Researcher: The target is the Thoeris protein ThsB TIR-like domain-containing protein from Ruminococcus.

Target sequence: MYSYPTYDIYICHSGIYSENYRKLIKLFNSGKGFCYRCHSDEAALPSMKKARGNFTEMYKKMQRNINASDCIILLLDKSFMKNDRIRFEADYAAAAGKPIIVVNTDGSEMPEELHCAAEVNFSAEEIFCAVRQHCRSK

Starting minibinder sequence: SRRERKEALLADVERNLEEMLAAAAPKLSPASVKMIRATFTLGRSVLLEADSDPEESKYQAADIGRNLRSLVEQAM

Predicted starting complex, target first:
């Protein structure tokens, strides 16, 4: 009975405290008629003080969160090549058949190995358009 | 140093992984091998970035190793 679809989104980012992540969340929250559910905020690394057995739990949680998402938003910046987590998330998401929307935050060149459904600038209009086009709720 | 200790633990995990991959090679697709190696790379970054003491690091490395073994077995 809901009037608008809710987009299930996984955000690949360099950290939940990053300026770009916060800007994206703020942008999403300001979107008129934009309903979303973010699956990323529990996957942040490396916040753990006591890490016994945590890799398997983190790994399985990452898989579940990506699998539950309709699309992936990847915040691309020049640190991408050094960020093993984001690169893994992109590889896993592609293998799982999830459309990836790349938001180019700093003008970095698009890595050849990164396949995506869209590459957009960090602008509200482009991001919302790409989400509505590629992030299909069931 | 803590980093040197973590690197030694990870070298052992990697050596064991390469032995598993070599033994399982006839039953593994190239895509599976690539994803399993990417999983090791992820585990390495997690351990190196963790704020863990030597005992915690031992448990973390063992956890990574068990995860990789499970992935190899599932991919066969």
């Amino acid at each position: 009975m809901y009037s608008y679809p809710t987009y299930d989104i996984y955000i690949c980012h360099s950290g939940i405290y990053s300026e770009n992540y916060r800007k994206l969340i703020k942008l999403f929250n300001s979107g008129k008629g934009f309903c979303y559910r973010c699956h990323s905020d529990e996957a942040a690394l490396p916040s753990m003080k006591k890490a016994r057995g945590n890799f398997t739990e983190m790994y399985k949680k990452m898989q579940r969160n990506i699998n539950a998402s309709d699309c992936i938003i990847l915040l691309l910046d020049k640190s991408f090549m050094k960020n093993d987590r984001i690169r893994f998330e992109a590889d896993y998401a592609a293998a799982a058949g999830k459309p990836i929307i790349v938001v180019n935050t700093d003008g970095s060149e698009m890595p050849e190995e990164l396949h995506c459904a869209a590459e957009v600038n960090f602008s509200a209009e482009e991001i919302f358009c790409a989400v509505r086009q590629h992030c299909r709720s069931k | 140093s803590r980093r040197e200790r973590k690197e030694a633990l990870l070298a052992d995990v990697e050596r064991n992984l390469e032995e598993m991959l070599a033994a399982a090679a006839p039953k593994l697709s190239p895509a599976s091998v690539k994803m399993i190696r990417a999983t090791f790379t992820l585990g390495r970054s997690v351990l190196l970035e963790a704020d863990s003491d030597p005992e915690e690091s031992k448990y973390q490395a063992a956890d990574i190793g068990r995860n990789l073994r499970s992935l190899v077995e599932q991919a066969m």

Modeller: All structures and mutation effects here are inferred from computation, not measured.

Researcher: Is Met35Tyr in the binder a good idea or a bad one?

Modeller: A bad one: predicted affinity drops sharply. Met35, in helix 2, rests against the target's Phe88 and Asp91. Tyrosine keeps both, reaches Tyr92 and hydrogen-bonds to Gln63, but binder Thr39, Leu42 and Asn67 all lose the target's Phe55. The rigid ring may push the binder off that aromatic anchor.

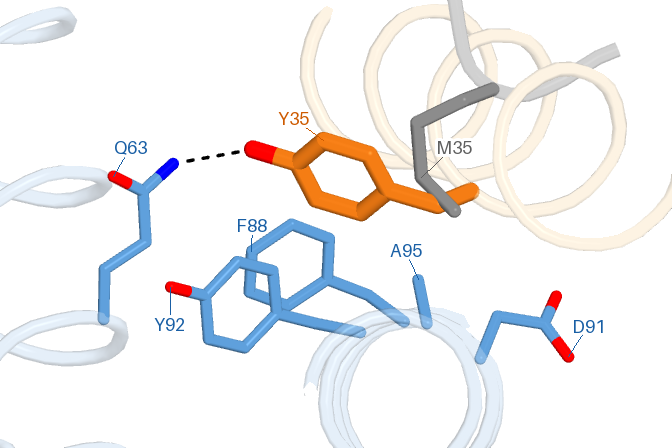
Met35Tyr near target Gln63, Phe88, Asp91 and Tyr92, with the old side chain gray, the new one orange and target residues blue. Throughout, dashed lines are the polar contacts of just the one model drawn; only those that persist from model to model count as bonds in the text.

Researcher: How is binding affected by Val46Glu with Arg66Glu?

Modeller: Positively, in the prediction, and this mutant becomes the template. Val46, in helix 2, touched the target's Phe55 and Met58. Glutamate keeps Met58, packs against Met48, hydrogen-bonds to its backbone and forms a salt bridge with Arg85. Position 66 makes no lasting target contact either way, so Glu46 is the likelier cause, though it isn't isolated.

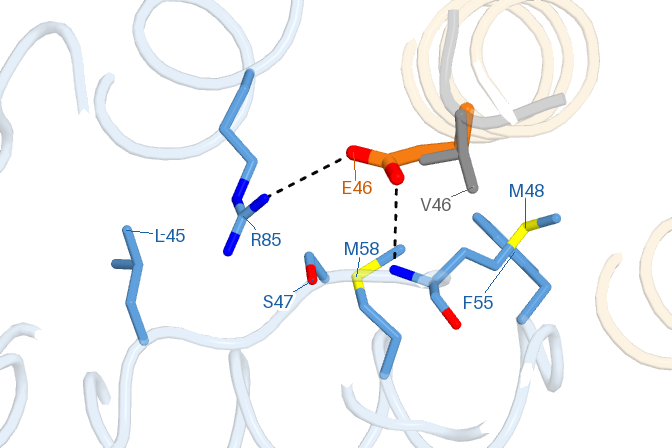
Val46Glu beside target Met48, Phe55, Met58 and Arg85.

Researcher: Does Gly43Ser gain or lose affinity relative to that template?

Modeller: It is predicted to lose a great deal, with no reliable binding pose. Gly43, in helix 2, only grazes the target's Phe55. With its present neighbours, there may be too little room for even a small side chain.

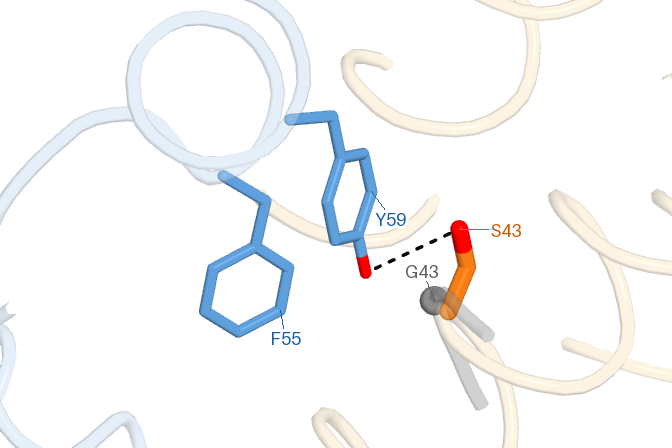
Gly43Ser with target Phe55 and Tyr59.

Researcher: What is the outcome of Glu46Lys, Glu49Gln and Tyr59Phe in the binder?

Modeller: A large reduction in predicted binding. Lys46 lies against the target's Phe55 and Met58 but gives up the Met48 hydrogen bond and the salt bridge to Arg85, which it would tend to repel. Binder positions 49 and 59 had little or no contact to lose. The binder shifts, and its Thr39 and Leu42 leave Phe55. I suspect the charge reversal most.

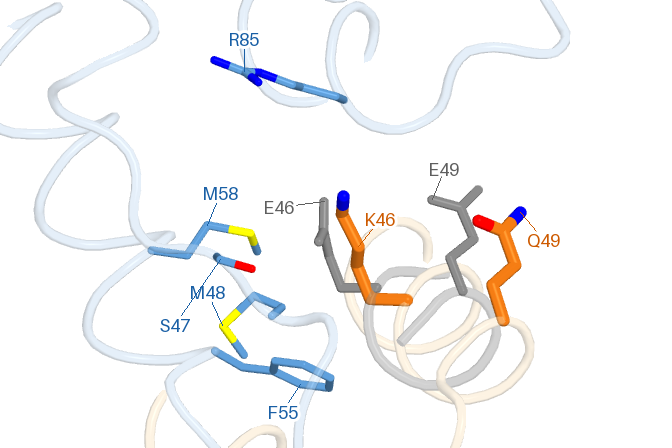
Glu46Lys and Glu49Gln with target Met48, Phe55, Met58 and Arg85.

Researcher: Would Thr39Trp, Leu42Asp and Glu46Asn be a good move?

Modeller: No, modelled binding falls steeply and the pose becomes uncertain. Leu42 sits mid-interface among the target's Phe55, Met58, Met62, Arg85 and Phe88, a largely greasy site where burying aspartate should be costly. Tryptophan may also crowd the target's Phe55 and Tyr59, where Thr39 fitted, and asparagine cannot form the salt bridge.

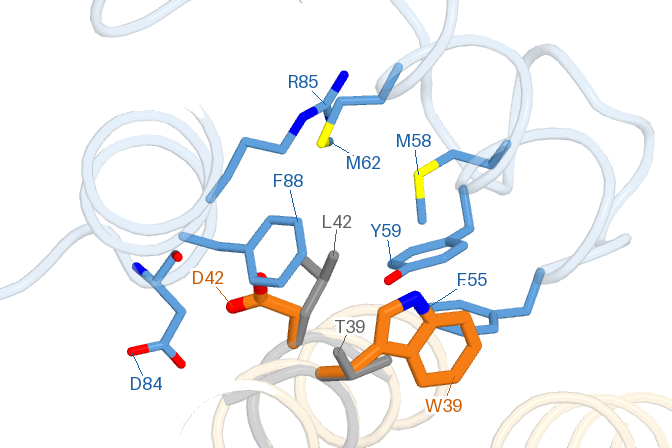
Leu42Asp and Thr39Trp laid onto the template's pose, near target Phe55, Met58, Tyr59 and Phe88.

Researcher: How do Met35Lys, Ala38Val and Ser45Arg affect binding?

Modeller: Very negatively, by prediction, leaving no dependable pose. Binder Met35 and Ala38 both cover the target's Phe88, and Ser45 touches its Asp84. Although lysine and arginine could in principle pair with nearby aspartates, charge and branching beside Phe88 may spoil the fit.

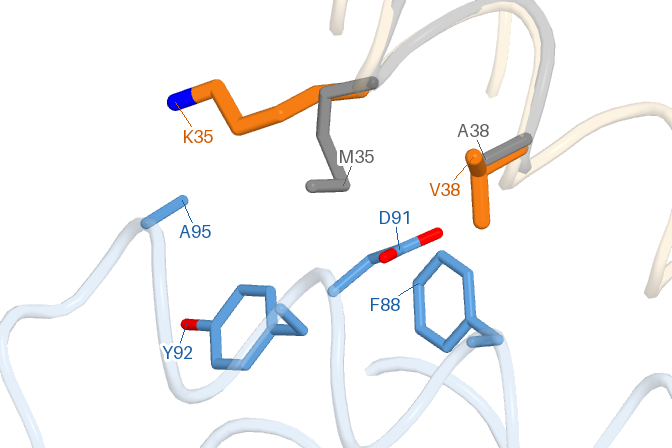
Met35Lys and Ala38Val laid onto the template's pose, near target Phe88, Asp91 and Tyr92.

Researcher: Is affinity gained or lost with Glu46Ala, Asp63Ala and Leu71Trp?

Modeller: Much of the predicted affinity is lost, and no convincing complex forms. Asp63, in helix 3, hydrogen-bonds to the backbone of the target's Phe55 and Thr56 and to the Thr56 side chain, as carboxylates often do at the start of a helix. Alanine can replace neither those bonds nor Glu46's. Tryptophan also adds bulk where Leu71 meets the target's Tyr59.

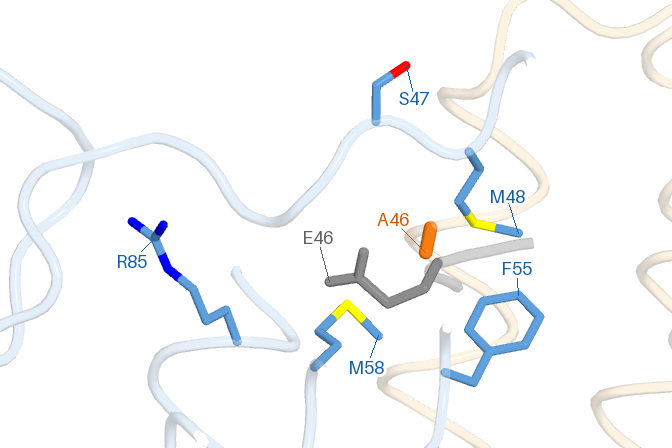
Glu46Ala with target Met48, Phe55, Met58 and Arg85.

Researcher: What comes of Met35Val, Ala38Met and Leu42Val?

Modeller: A severe predicted reduction, without a trustworthy pose. All three original residues touch the target's Phe88. The replacements are still hydrophobic, so shape probably matters: valines have less reach and favor helices less, while methionine needs more room than alanine.

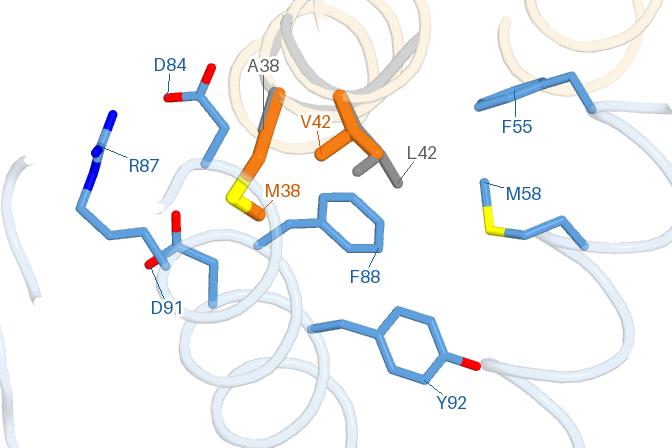
Leu42Val and Ala38Met laid onto the template's pose, near target Phe55, Met58, Phe88 and Asp91.

Researcher: Ala50Thr with Leu71Glu: good idea or bad?

Modeller: Neither, really. Predicted binding holds steady, and the template stays. Binder loop position 50 just brushes the target's Met48 with either residue. Glu71 lies against the target's Tyr59 as leucine did, presumably through its carbon stem, and binder Thr39 gains a hydrogen bond to that tyrosine.

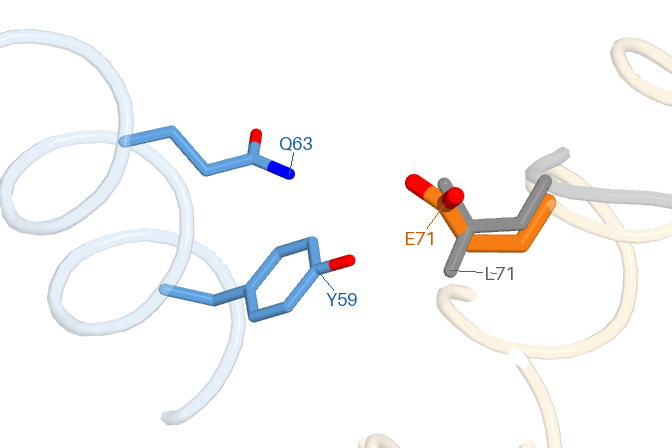
Leu71Glu beside target Tyr59 and Gln63.

Researcher: What do Asn16Gln and Gly43Ser together do to binding?

Modeller: They weaken it greatly in the prediction, and the pose is unresolved. Asn16, in helix 1, has no persistent contact with the target. Gly43Ser alone did similar damage to this template, so it probably accounts for the result.

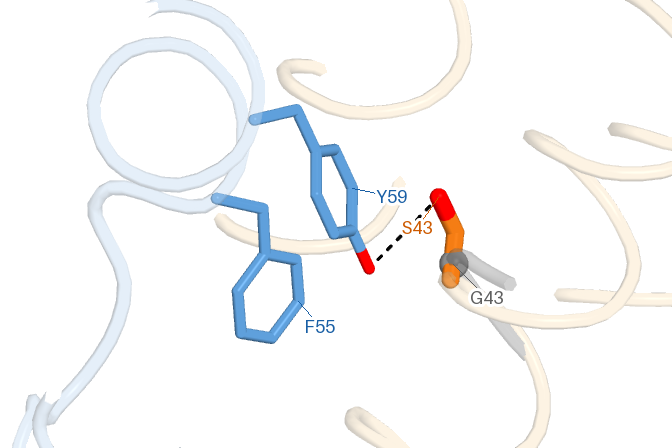
Gly43Ser near target Phe55 and Tyr59.

Researcher: Does the Ala38Tyr, Glu46His mutant gain or lose affinity?

Modeller: It is expected to lose heavily, with no credible placement on the target. Tyrosine puts a large ring where alanine sat snugly against the target's Phe88, and histidine lacks the negative charge that paired with Arg85. Either could be responsible.

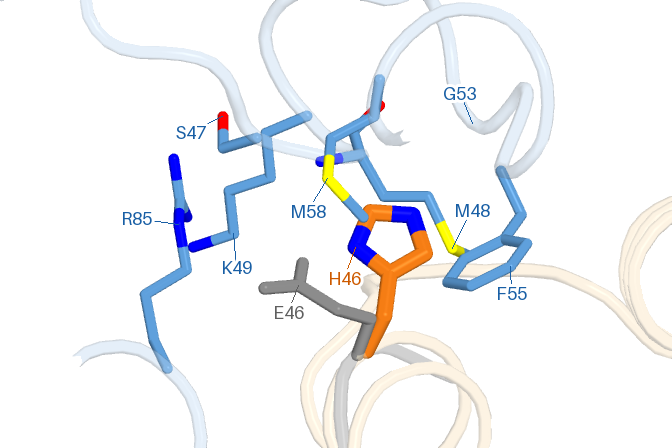
Glu46His laid onto the template's pose, near target Met48, Phe55, Met58 and Arg85.

Researcher: And the outcome of Glu46Asp with Asp63His?

Modeller: A large computed reduction, with the pose in doubt. Asp46 keeps the charge but may be too short to reach both the target's Met48 backbone and Arg85. Histidine is a bulky substitute for the Asp63 carboxylate that holds the target's Phe55 and Thr56.

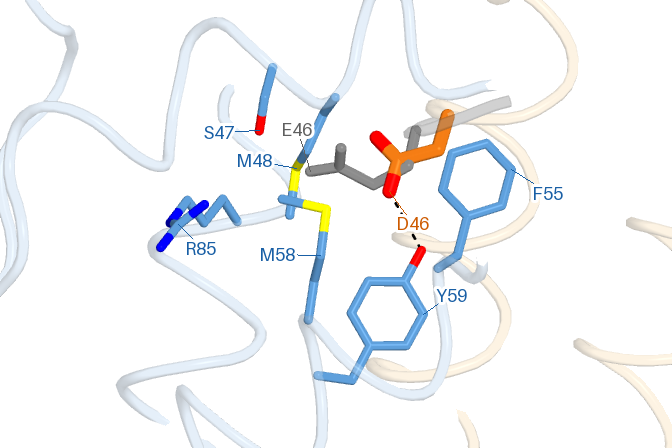
Glu46Asp with target Met48, Phe55, Met58 and Arg85.

Researcher: Are Met35Arg, Leu42Arg and Asp63Asn worth making?

Modeller: No, predicted binding drops dramatically and no clear pose emerges. Two long, charged side chains replace the hydrophobic cover on the target's Phe88, one of them near its Arg85. Asn63 keeps aspartate's shape without its charge, but its own effect can't be separated from theirs.

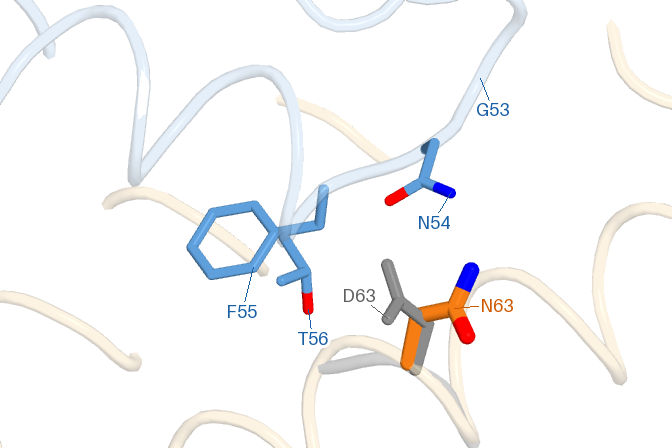
Asp63Asn laid onto the template's pose, beside target Asn54, Phe55 and Thr56.

Researcher: How does binding respond to Thr39Gly, Gly43Ser and Gln60Met?

Modeller: Positively: it is predicted to strengthen, and all three enter the template. Thr39 packed against the target's Phe55 and Tyr59, whereas glycine only skims Tyr59 and Phe88. Ser43 now hydrogen-bonds to that tyrosine. In helix 3, Met60 trades glutamine's contacts with the target's Met48 and Gly53 for Ala51 and Phe55. Binder Lys34 also gains a salt bridge to the target's Asp91.

Ser43 fared badly with Thr39 one helical turn away, so removing the threonine may make room for it, though Met60 could contribute too.

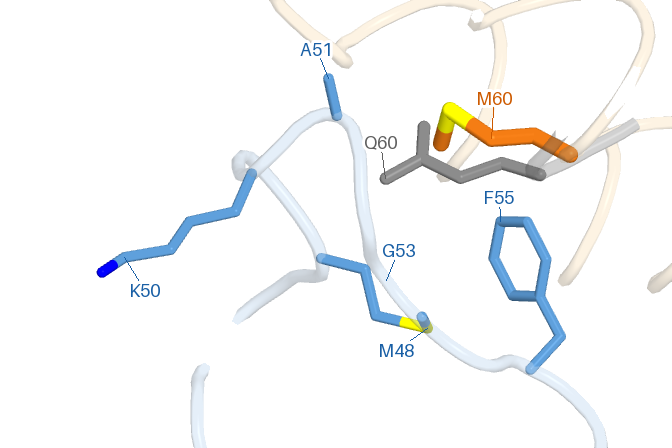
Gln60Met with target Met48, Ala51, Gly53 and Phe55.

Researcher: Against this new template, do Ala38Phe and Asp51Ser gain or lose affinity?

Modeller: They lose a lot of predicted affinity, and the docking is unreliable. Ala38 fits against the target's Phe88 and Asp91, where a phenyl ring probably clashes. Binder loop residue Asp51 bonded to the target's Lys49 backbone to backbone, which serine could also do, so I suspect Phe38.

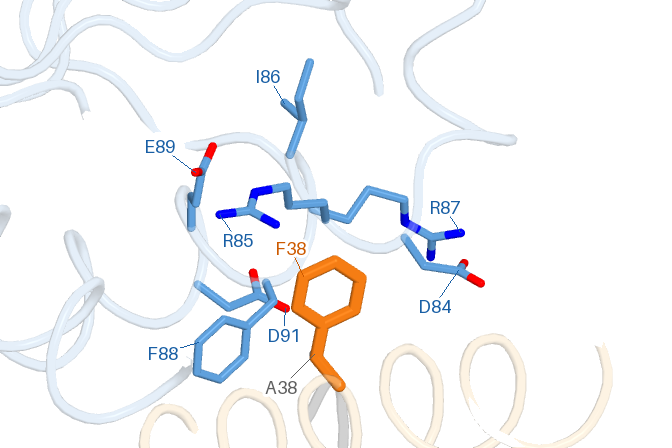
Ala38Phe laid onto the template's pose, near target Arg87, Phe88 and Asp91.

Researcher: What is the result of Asn67Ala?

Modeller: An improvement in predicted binding, carried into the template. Asn67, in helix 3, touched the target's Thr56 and Tyr59, while alanine nestles against Phe55 and Tyr59. A methyl group probably suits those rings better than a polar amide, and alanine also favors the helix.

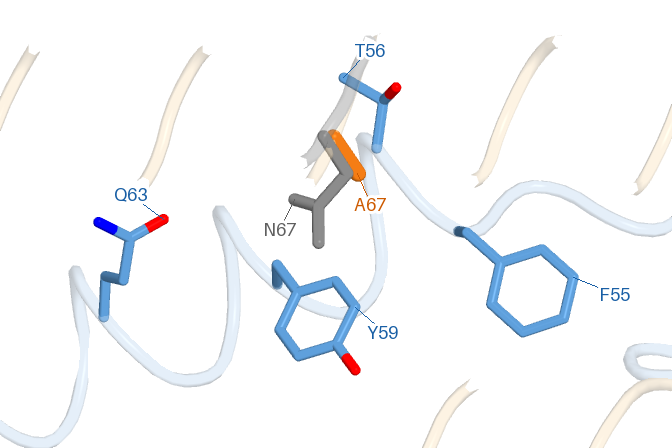
Asn67Ala beside target Phe55, Thr56 and Tyr59.

Researcher: Is Ala50Leu with Leu71Gln a good idea?

Modeller: No, predicted affinity drops. Leu71 now packs against the target's Tyr59, Gln63 and Phe88, and glutamine exchanges all that for a hydrogen bond to Gln63. Leu50 hardly reaches the target. Glu71 was tolerated when leucine touched only Tyr59, so the position may matter more in this template, although Leu50 could share the blame.

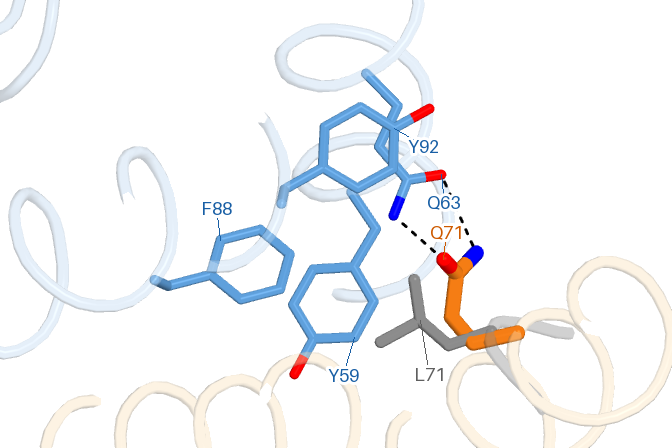
Leu71Gln near target Tyr59, Gln63 and Phe88.

Researcher: How is binding affected by Ser43Glu, Glu49Arg and Glu56Asp?

Modeller: Very negatively, according to the prediction. Glu43 keeps serine's contact with the target's Phe55 and hydrogen bond to Tyr59, Asp56 gains a salt bridge to the target's Arg52, and Arg49 makes no stable contact. Binder Leu42 loses the target's Tyr59, but the contacts don't explain so large a drop. Burying a charge between aromatic rings is one possibility.

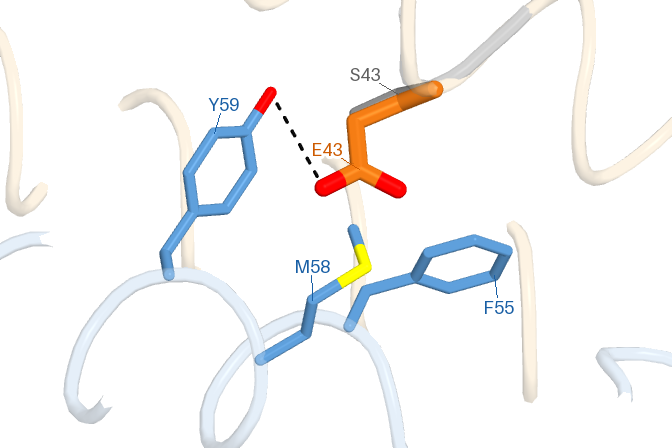
Ser43Glu with target Phe55, Met58 and Tyr59.

Researcher: Do Ser45Pro, Ala50Lys and Ala67Tyr gain or lose affinity?

Modeller: They bring a major predicted loss. Tyr67 reaches well beyond alanine, adding the target's Thr56, Lys60, Gln63 and Phe88, but binder Gly39 and Ser43 lose their hydrogen bonds to the target's Tyr59. Pro45 gives up serine's bond to the target's Asp84 and may distort helix 2, while Lys50 makes only glancing contact. More contact need not mean a better fit.

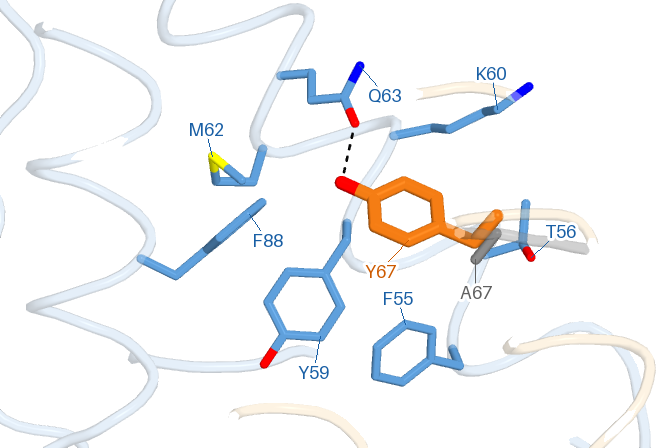
Ala67Tyr among target Phe55, Thr56, Tyr59, Gln63 and Phe88.

Researcher: Which design is best overall?

Modeller: The one carrying Thr39Gly, Gly43Ser, Val46Glu, Gln60Met, Arg66Glu and Asn67Ala. It has a confidently modelled interface and is predicted to bind far better than the start.

Final sequence: SRRERKEALLADVERNLEEMLAAAAPKLSPASVKMIRAGFTLSRSELLEADSDPEESKYMAADIGEALRSLVEQAM

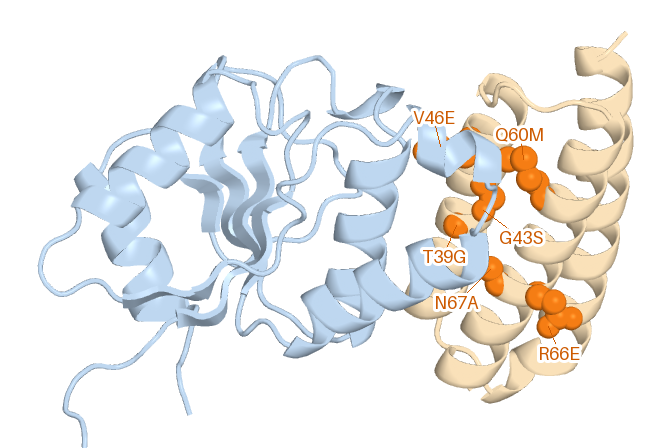
The final complex, with the target pale blue, the binder pale orange and side chains that differ from the start as orange spheres.

Researcher: What does this target want from a binder?

Modeller: The predictions favor close, mostly hydrophobic packing around the target's Phe55, Tyr59 and Phe88. Binder Met35, Ala38, Leu42 and Leu71 cover Phe88, while Met60, Ile64 and Ala67 meet Phe55. Small residues are favored at 38, 39, 43 and 67, with Gly39 and Ser43 together hydrogen-bonding to the target's Tyr59.

Around that core, they favor well-placed polar partners: binder Asp63 for the target's Phe55 and Thr56 backbone, Ser45 for Asp84, Lys34 for Asp91, and Glu46 for a basic residue, first Arg85 and finally Lys50.

They argue against bulk at the small positions, tyrosine at 35, charge at 35, 42 or 43, Ser43 alongside Thr39, and replacing Glu46 or Asp63. Most of those warnings come from combined mutations, so individual blame remains an inference.